A review of nanobody substitutions against ribonuclease VapC

The target is ribonuclease VapC from Alphaproteobacteria.

Target sequence: MTHILDTNIAIHLRDGDPLVTSKATALEGPVLLSIISRVELEGGVYRESSEAGGRRARLDAMLRALPVLDFDREAADAYRTIIETAGYSRRKILDRMIAAQALVHRAALVTRNAADFQDIPGLILVEW

Starting nanobody, numbered sequentially along the chain: EVQLVESGGGLVQAGGSLRLSCVASGIDISDRFMAWYRQPPGNERDWVATIFLGGTYYADSVKGRFTVSRDNAKNTLYLQMNSLEPEDTATYYCWDNRDDIWGQGTLVTVSS

Co-folded model of the target and the binder:
């Protein structure tokens, strides 16, 4: 089974959280990163200039290890289905874009908060 | 073409040691999320060890006995297996997360 990390999980992985890293190695099958999460991670590299070099190196290693899944037309169509079913929510746009990618690719979405995704039919969740 | 080729399997007595190699071609394995798996005869494939983001991780059944490592100059992943037990008998596979590529496997048989 393919797995996609939510952005919160991806941030912890970049920061070297030992529990998150250990749980990622225990997943059965490929572990992927969303392009949505990558954009957030890139911003985080430059948030504090004194740490930019270290964060750059850590993110670059992460990008070598995990494929980044693009957000395409098929994912946009799946996003439309999510809001038709669950209703529009501005604050959930980014999370639901990642969920749409998971639906298209029949991947499990890995999250620490499955409740945020309970309103999306057919979504396979792995809660940590 | 991306390939992973395992070698170093064979017959070894319990308590013995063996070093497996996984030579990669078509990719640079530096910084890759890579793992060793094993499939005992007649059983499902089990996770053994992983190298990921500067760390190494092990299944409980092999902790303290097995060591995963990487030689970037040789583009090779290793599994050093010590204190081998009959339960370690399996075909051992290496795997790369980024390309979801498996090797063909190398058979390890541990006799009592």
């Amino acid at each position: 089974m393919t797995h996609i990390l939510d952005t919160n999980i991806a941030i912890h992985l970049r920061d070297g959280d030992p529990l998150v890293t250990s749980k990622a190695t225990a997943l059965e099958g490929p572990v992927l990163l969303s392009i949505i999460s990558r954009v957030e991670l890139e911003g985080g590299v430059y948030r504090e200039s004194s740490e930019a070099g270290g964060r750059r190196a850590r993110l670059d290693a992460m990008l070598r290890a995990l494929p980044v899944l693009d957000f395409d037309r098929e994912a946009a169509d799946a996003y439309r289905t999510i809001i038709e079913t669950a209703g529009y929510s501005r604050r959930k746009i980014l999370d639901r874009m990642i969920a749409a990618q998971a639906l298209v690719h029949r991947a499990a979405l890995v999250t620490r908060n499955a409740a945020d995704f309970q309103d999306i039919p057919g979504l396979i969740l792995v809660e940590w | 073409e991306v390939q992973l080729v395992e070698s170093g399997g064979g017959l070894v007595q319990a308590g013995g040691s063996l070093r497996l190699s996984c030579v990669a071609s078509g990719i640079d394995i530096s910084d890759r999320f890579m793992a060793w798996y094993r499939q005992p005869p007649g059983n499902e494939r089990d996770w053994v060890a992983t190298i990921f983001l500067g760390g190494t991780y092990y299944a409980d059944s092999v902790k303290g006995r097995f060591t995963v490592s990487r030689d970037n100059a040789k583009n090779t992943l290793y599994l050093q297996m010590n204190s081998l037990e009959p339960e370690d008998t399996a075909t051992y596979y290496c795997w790369d997360n980024r390309d979801d590529i498996w090797g063909q496997g190398t058979l390890v048989t541990v006799s009592s």

All structures and changes in binding described here are computed predictions, not measurements.

Step 1 makes F33M in CDR1 of the starting design, which serves as the reference, and the predicted effect on binding is detrimental. The binder's Phe33 rests against target Val31, Ala65 and Leu66. With methionine the nanobody adopts a different pose, and Met33 meets target Ala61 and Met62 instead. A flexible chain may hold the original patch less well than a flat ring.

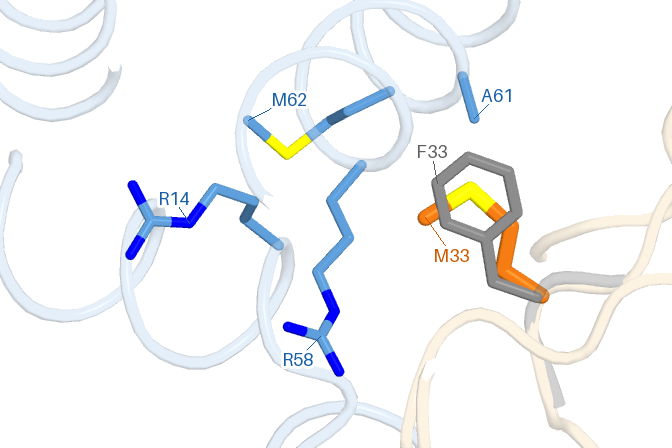
F33M near target Arg58, Ala61 and Met62, with the old binder laid onto the new pose, the old side chain gray, the new one orange and target residues blue. Here and below, any dashes link polar atoms that lie close in one sampled model; the description keeps to bonds found in a majority of the models.

In step 2, the F33N+R98L variant is predicted to be a far worse binder than the reference. It gives up both the Phe33 ring and the hydrogen bonds from Arg98, in CDR3, to the backbone of target Leu63 and Leu66. No reliable pose emerges, and the loss cannot be divided between the substitutions.

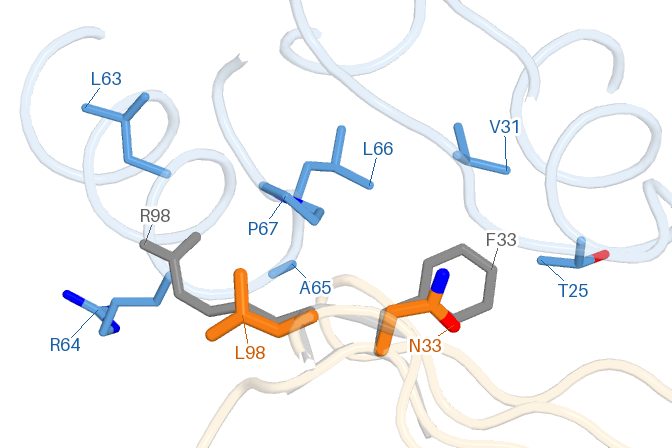
F33N+R98L with target Val31 and Leu63 through Pro67.

Under R98Y, in step 3, interaction with the target is expected to be strongly disfavored. Arg98 reaches the backbone of target Leu63 and Leu66 and lies against Pro67. The variant docks differently, placing Tyr98 by target Gly16, Asp17 and Pro18, which suggests that the arginine helps fix the pose of this design.

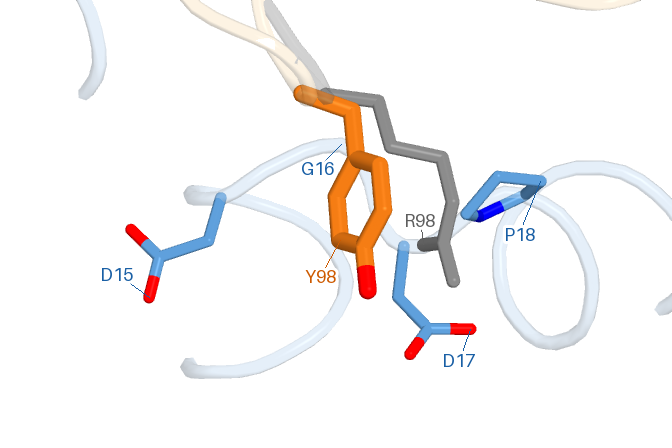
R98Y beside target Gly16, Asp17 and Pro18, with the old binder laid onto the new pose.

The modelled effect of F33W+D100N in step 4 is about neutral, and the reference stays. Trp33 keeps target Val31 and Leu66, losing Ala65 but reaching Ala24 and Thr25. In CDR3, Asn100 touches target Pro30 as Asp100 does. A larger aromatic ring appears to fit at position 33, although the two substitutions could be offsetting each other.

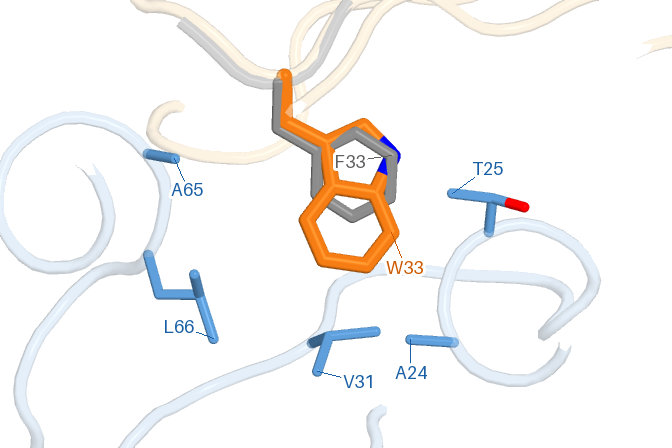
F33W among target Ala24, Thr25, Val31, Ala65 and Leu66.

Step 5 gives S30E+D100N, a better predicted binder than the reference. Binder position 30, in CDR1, only grazes target Arg64 as either serine or glutamate, and position 100 stays against target Pro30. The contacts therefore do not explain the gain. Longer-range attraction between Glu30 and Arg64 is possible, but neither substitution is tested alone. Both are carried forward in the new reference.

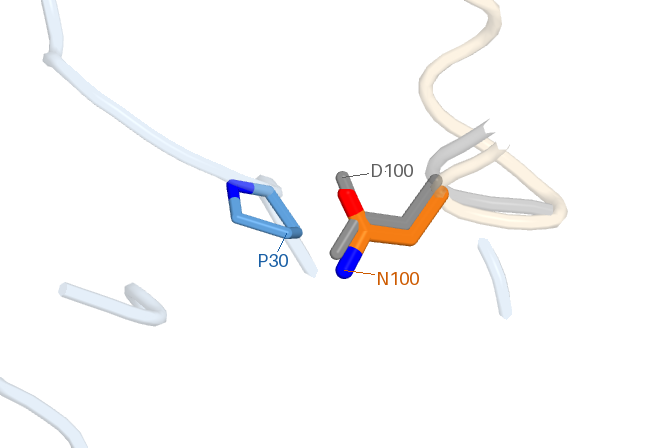
D100N next to target Pro30.

With F33L, in step 6, the computed interaction is disfavored. Leu33 loses target Val31 and only brushes Ala65 and Leu66, where Phe33 sits firmly. Since methionine also falls short, hydrophobicity alone seems insufficient, and the breadth of an aromatic ring probably matters.

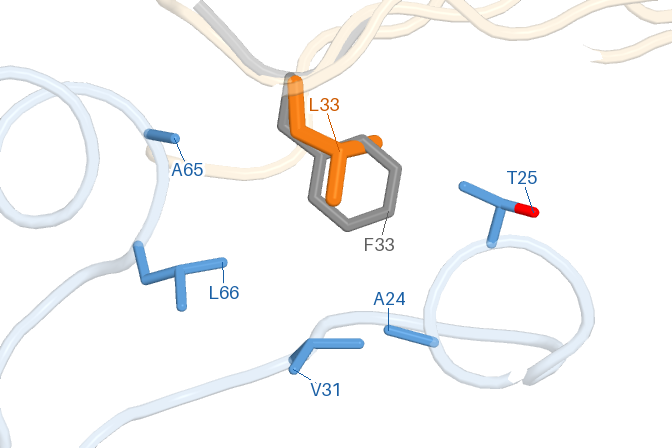
F33L with target Val31, Ala65 and Leu66.

In step 7, the predicted effect of N97W is severely detrimental. Asn97, in CDR3, hydrogen-bonds to the backbone of target Val31 and Ala65 and also nestles against Val31. The tryptophan variant cannot be placed with confidence. A bulky indole is unlikely to reproduce the bonding of a small amide that can both donate and accept.

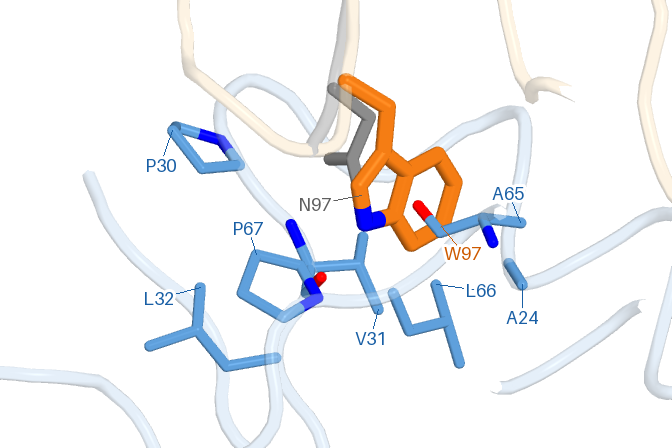
N97W near target Val31 and Ala65, with the variant laid onto the earlier design's pose.

The F33Q+R98L variant of step 8 is modelled as a much poorer binder than the reference. As in step 2, a polar amide replaces the ring facing target Val31, Ala65 and Leu66, while leucine cannot supply the arginine's hydrogen bonds. The pose is again unresolved, and neither substitution can be singled out.

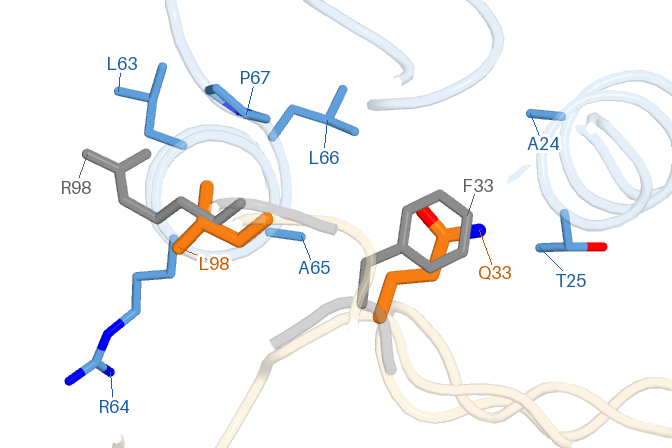
F33Q+R98L with target Thr25 and Leu63 through Pro67.

Under D31L+N97T, in step 9, the predicted interaction is heavily disfavored. The binder's Asp31, in CDR1, touches target Ala61 and forms a salt bridge with Arg64, which leucine cannot do. Threonine is shorter than Asn97 and may not span the gap between the backbones of target Val31 and Ala65. No dependable pose is found, and either loss could be responsible.

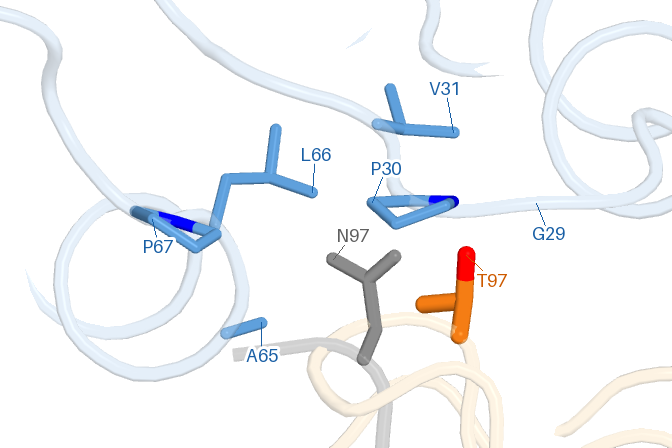
N97T with target Pro30, Val31 and Ala65.

Step 10 makes R32W+W95N, with a strongly detrimental effect on computed binding. Position 32, in CDR1, has only marginal contact with target Arg64 and Ala65 before and after. In CDR3, Trp95 covers target Gly29 and Pro30, whereas Asn95 makes no lasting contact. The binder's Phe33 also trades target Ala65 for Thr25. Uncovering the Gly29 and Pro30 loop is a plausible cause, but the substitutions are not separated.

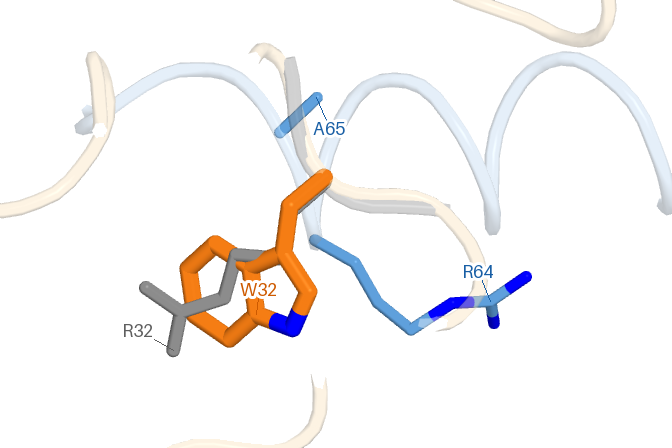
R32W beside target Arg64 and Ala65.

Step 11 applies R98Y to the reference carrying S30E+D100N, and the variant is predicted to be the better binder. The arginine's hydrogen bonds to target Leu63 and Leu66 disappear, but Tyr98 lies along Arg64, Ala65, Leu66 and Pro67, where a helix gives way to a loop. Broad ring contact apparently more than repays the lost bonds. The same substitution displaces the binder and fares far worse in step 3, so its value seems to depend on the background, for reasons the contacts leave open. R98Y joins the reference.

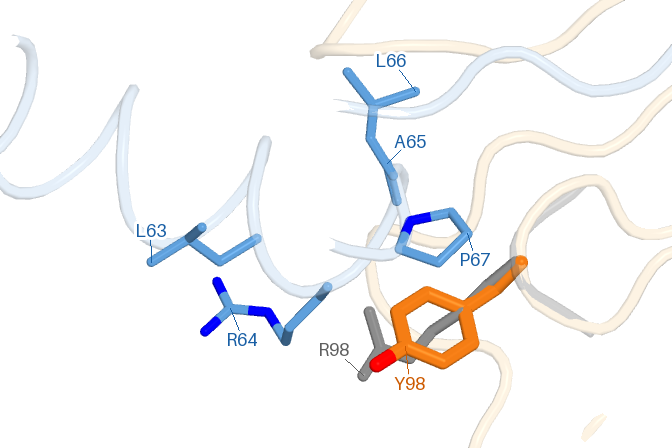
R98Y with target Leu63 through Pro67.

Under L53M, in step 12, the interaction is expected to be essentially unaffected, and the reference keeps leucine. Leu53, in CDR2, contacts target Leu13, Thr21, Arg58, Ala61 and Met62, and its backbone hydrogen-bonds to Arg58. Met53 retains only Met62. The contacts do not explain why so much can be shed at so little cost.

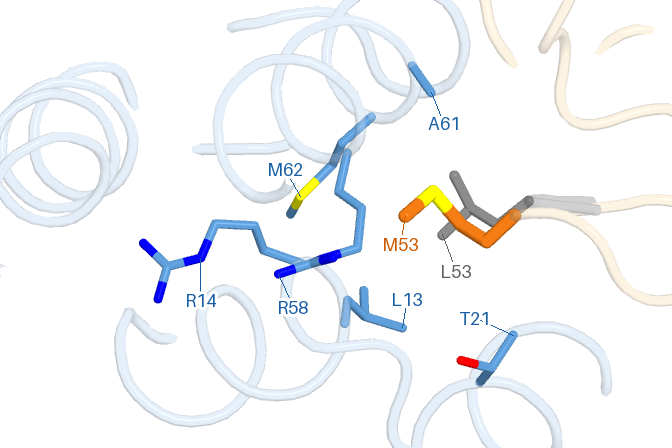
L53M among target Leu13, Thr21, Arg58, Ala61 and Met62.

The predicted effect of F33A+L53M in step 13 is markedly detrimental. Ala33 loses the ring's contacts with target Val31, Ala65 and Leu66, making only a backbone-to-backbone hydrogen bond with Ala65, while Met53 touches target Ala61 and Met62. Elsewhere, the binder's Asp31 leaves target Ala61, its Tyr57 leaves Ser22, and its Asn97 gains Pro30 but loses the bond to Ala65. Because L53M alone is about neutral, removing the ring is the likely cause.

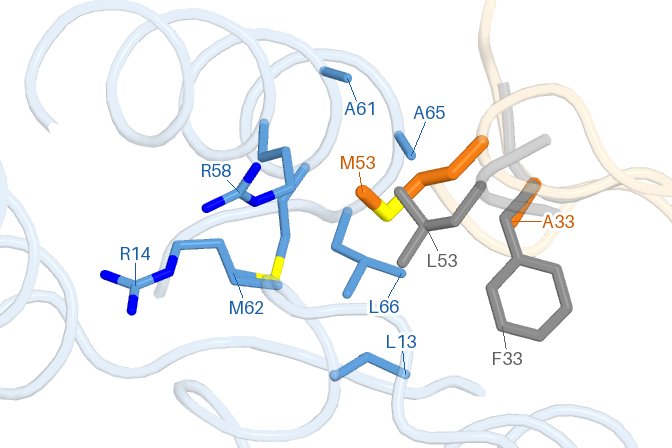
F33A+L53M with target Ala61, Met62, Ala65 and Leu66.

In step 14, the F52D variant is a far weaker predicted binder than the reference. Phe52, in CDR2, sits against target Thr21, Thr25, Ala65 and Leu66, bridging separate stretches of the chain. Aspartate yields no trustworthy pose. It probably both leaves a gap and brings a charge to a surface with no opposite charge to meet it.

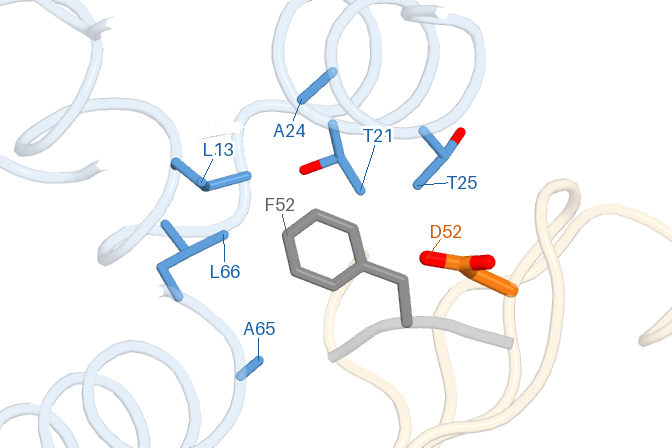
F52D among target Thr21, Thr25, Ala65 and Leu66.

With Y98D, in step 15, the modelled interaction is strongly disfavored. Of the stretch from target Arg64 to Pro67 that Tyr98 covers, Asp98 touches only Pro67. The binder also loses Asp31's contact with target Ala61, Leu53's hydrogen bond to Arg58 and Asn97's to Ala65. A short acid offers neither tyrosine's surface nor arginine's hydrogen-bond donors, and its effect seems to spread across the interface.

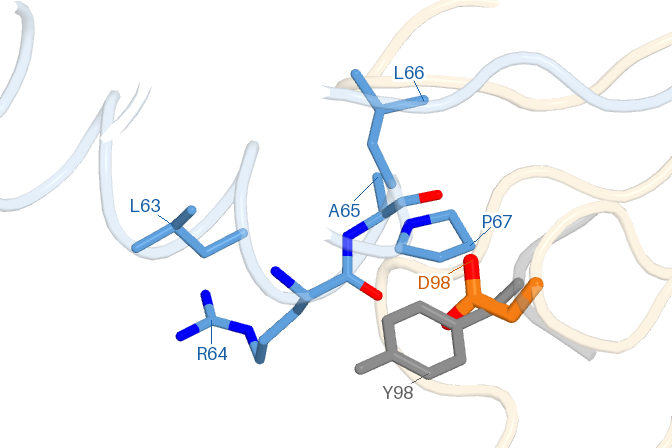
Y98D with target Arg64 through Pro67.

The computed effect of N97E in step 16 is highly detrimental. Glutamate replaces the amide bonded to the backbone of target Val31 and Ala65 with a longer, charged group, and the variant has no well-defined pose. Length, charge or both could be at fault.

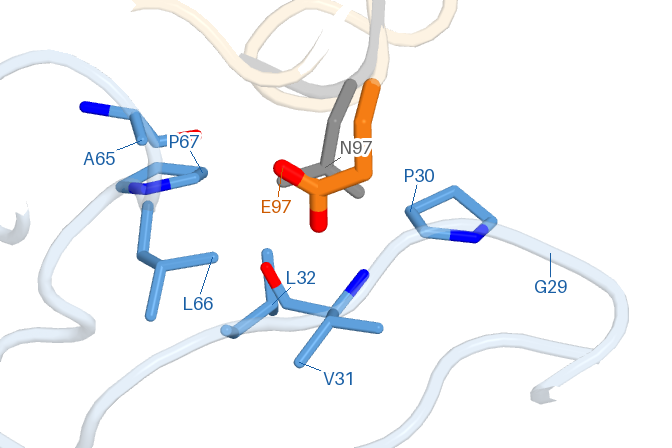
N97E near target Val31 and Ala65, with the variant laid onto the earlier design's pose.

Step 17 gives N97D, predicted to bind much less well than the reference. It too lacks a convincing pose. Aspartate nearly matches asparagine in shape, so size alone cannot account for the losses at this position. Its carboxylate cannot donate a hydrogen bond and may repel the target's backbone carbonyls, suggesting that the neutral amide itself is needed.

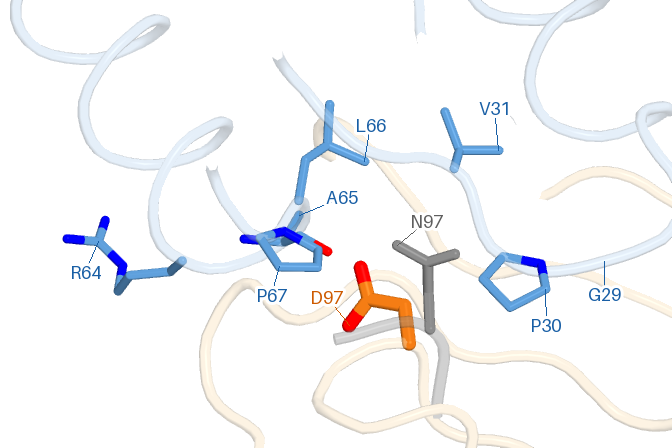
N97D near target Val31 and Ala65, with the variant laid onto the earlier design's pose.

The best design overall is the step 11 variant, S30E+R98Y+D100N. It is predicted to bind far better than the starting nanobody, with a confidently modelled interface.

Final sequence: EVQLVESGGGLVQAGGSLRLSCVASGIDIEDRFMAWYRQPPGNERDWVATIFLGGTYYADSVKGRFTVSRDNAKNTLYLQMNSLEPEDTATYYCWDNYDNIWGQGTLVTVSS

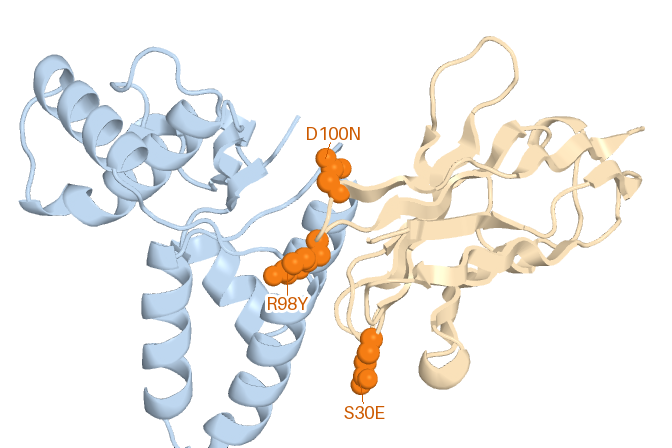
The whole final complex, with the target pale blue, the binder pale orange and the side chains that differ from the start as orange spheres.

The predictions favor a binder that surrounds target Ala65 and Leu66 with aromatic rings and ties into the nearby backbone. At binder position 33 they favor phenylalanine, with tryptophan apparently tolerated and aliphatic residues poorer. Phe52 is worth keeping against target Thr21, Thr25, Ala65 and Leu66. Position 97 prefers asparagine, bonded to the backbone of target Val31 and Ala65, over every replacement tried. Position 98 does best with tyrosine along target Arg64 to Pro67, but only in the S30E+D100N background, so those substitutions are best kept together.

Around this core, the models support retaining the binder's Asp31 for its salt bridge to target Arg64 and its Trp95 over target Gly29 and Pro30, though each is changed only alongside another substitution. Position 53 accepts either leucine or methionine near target Met62. The predictions argue against losing the ring at position 33, adding bulk at 97, and placing acidic side chains at 52, 97 or 98.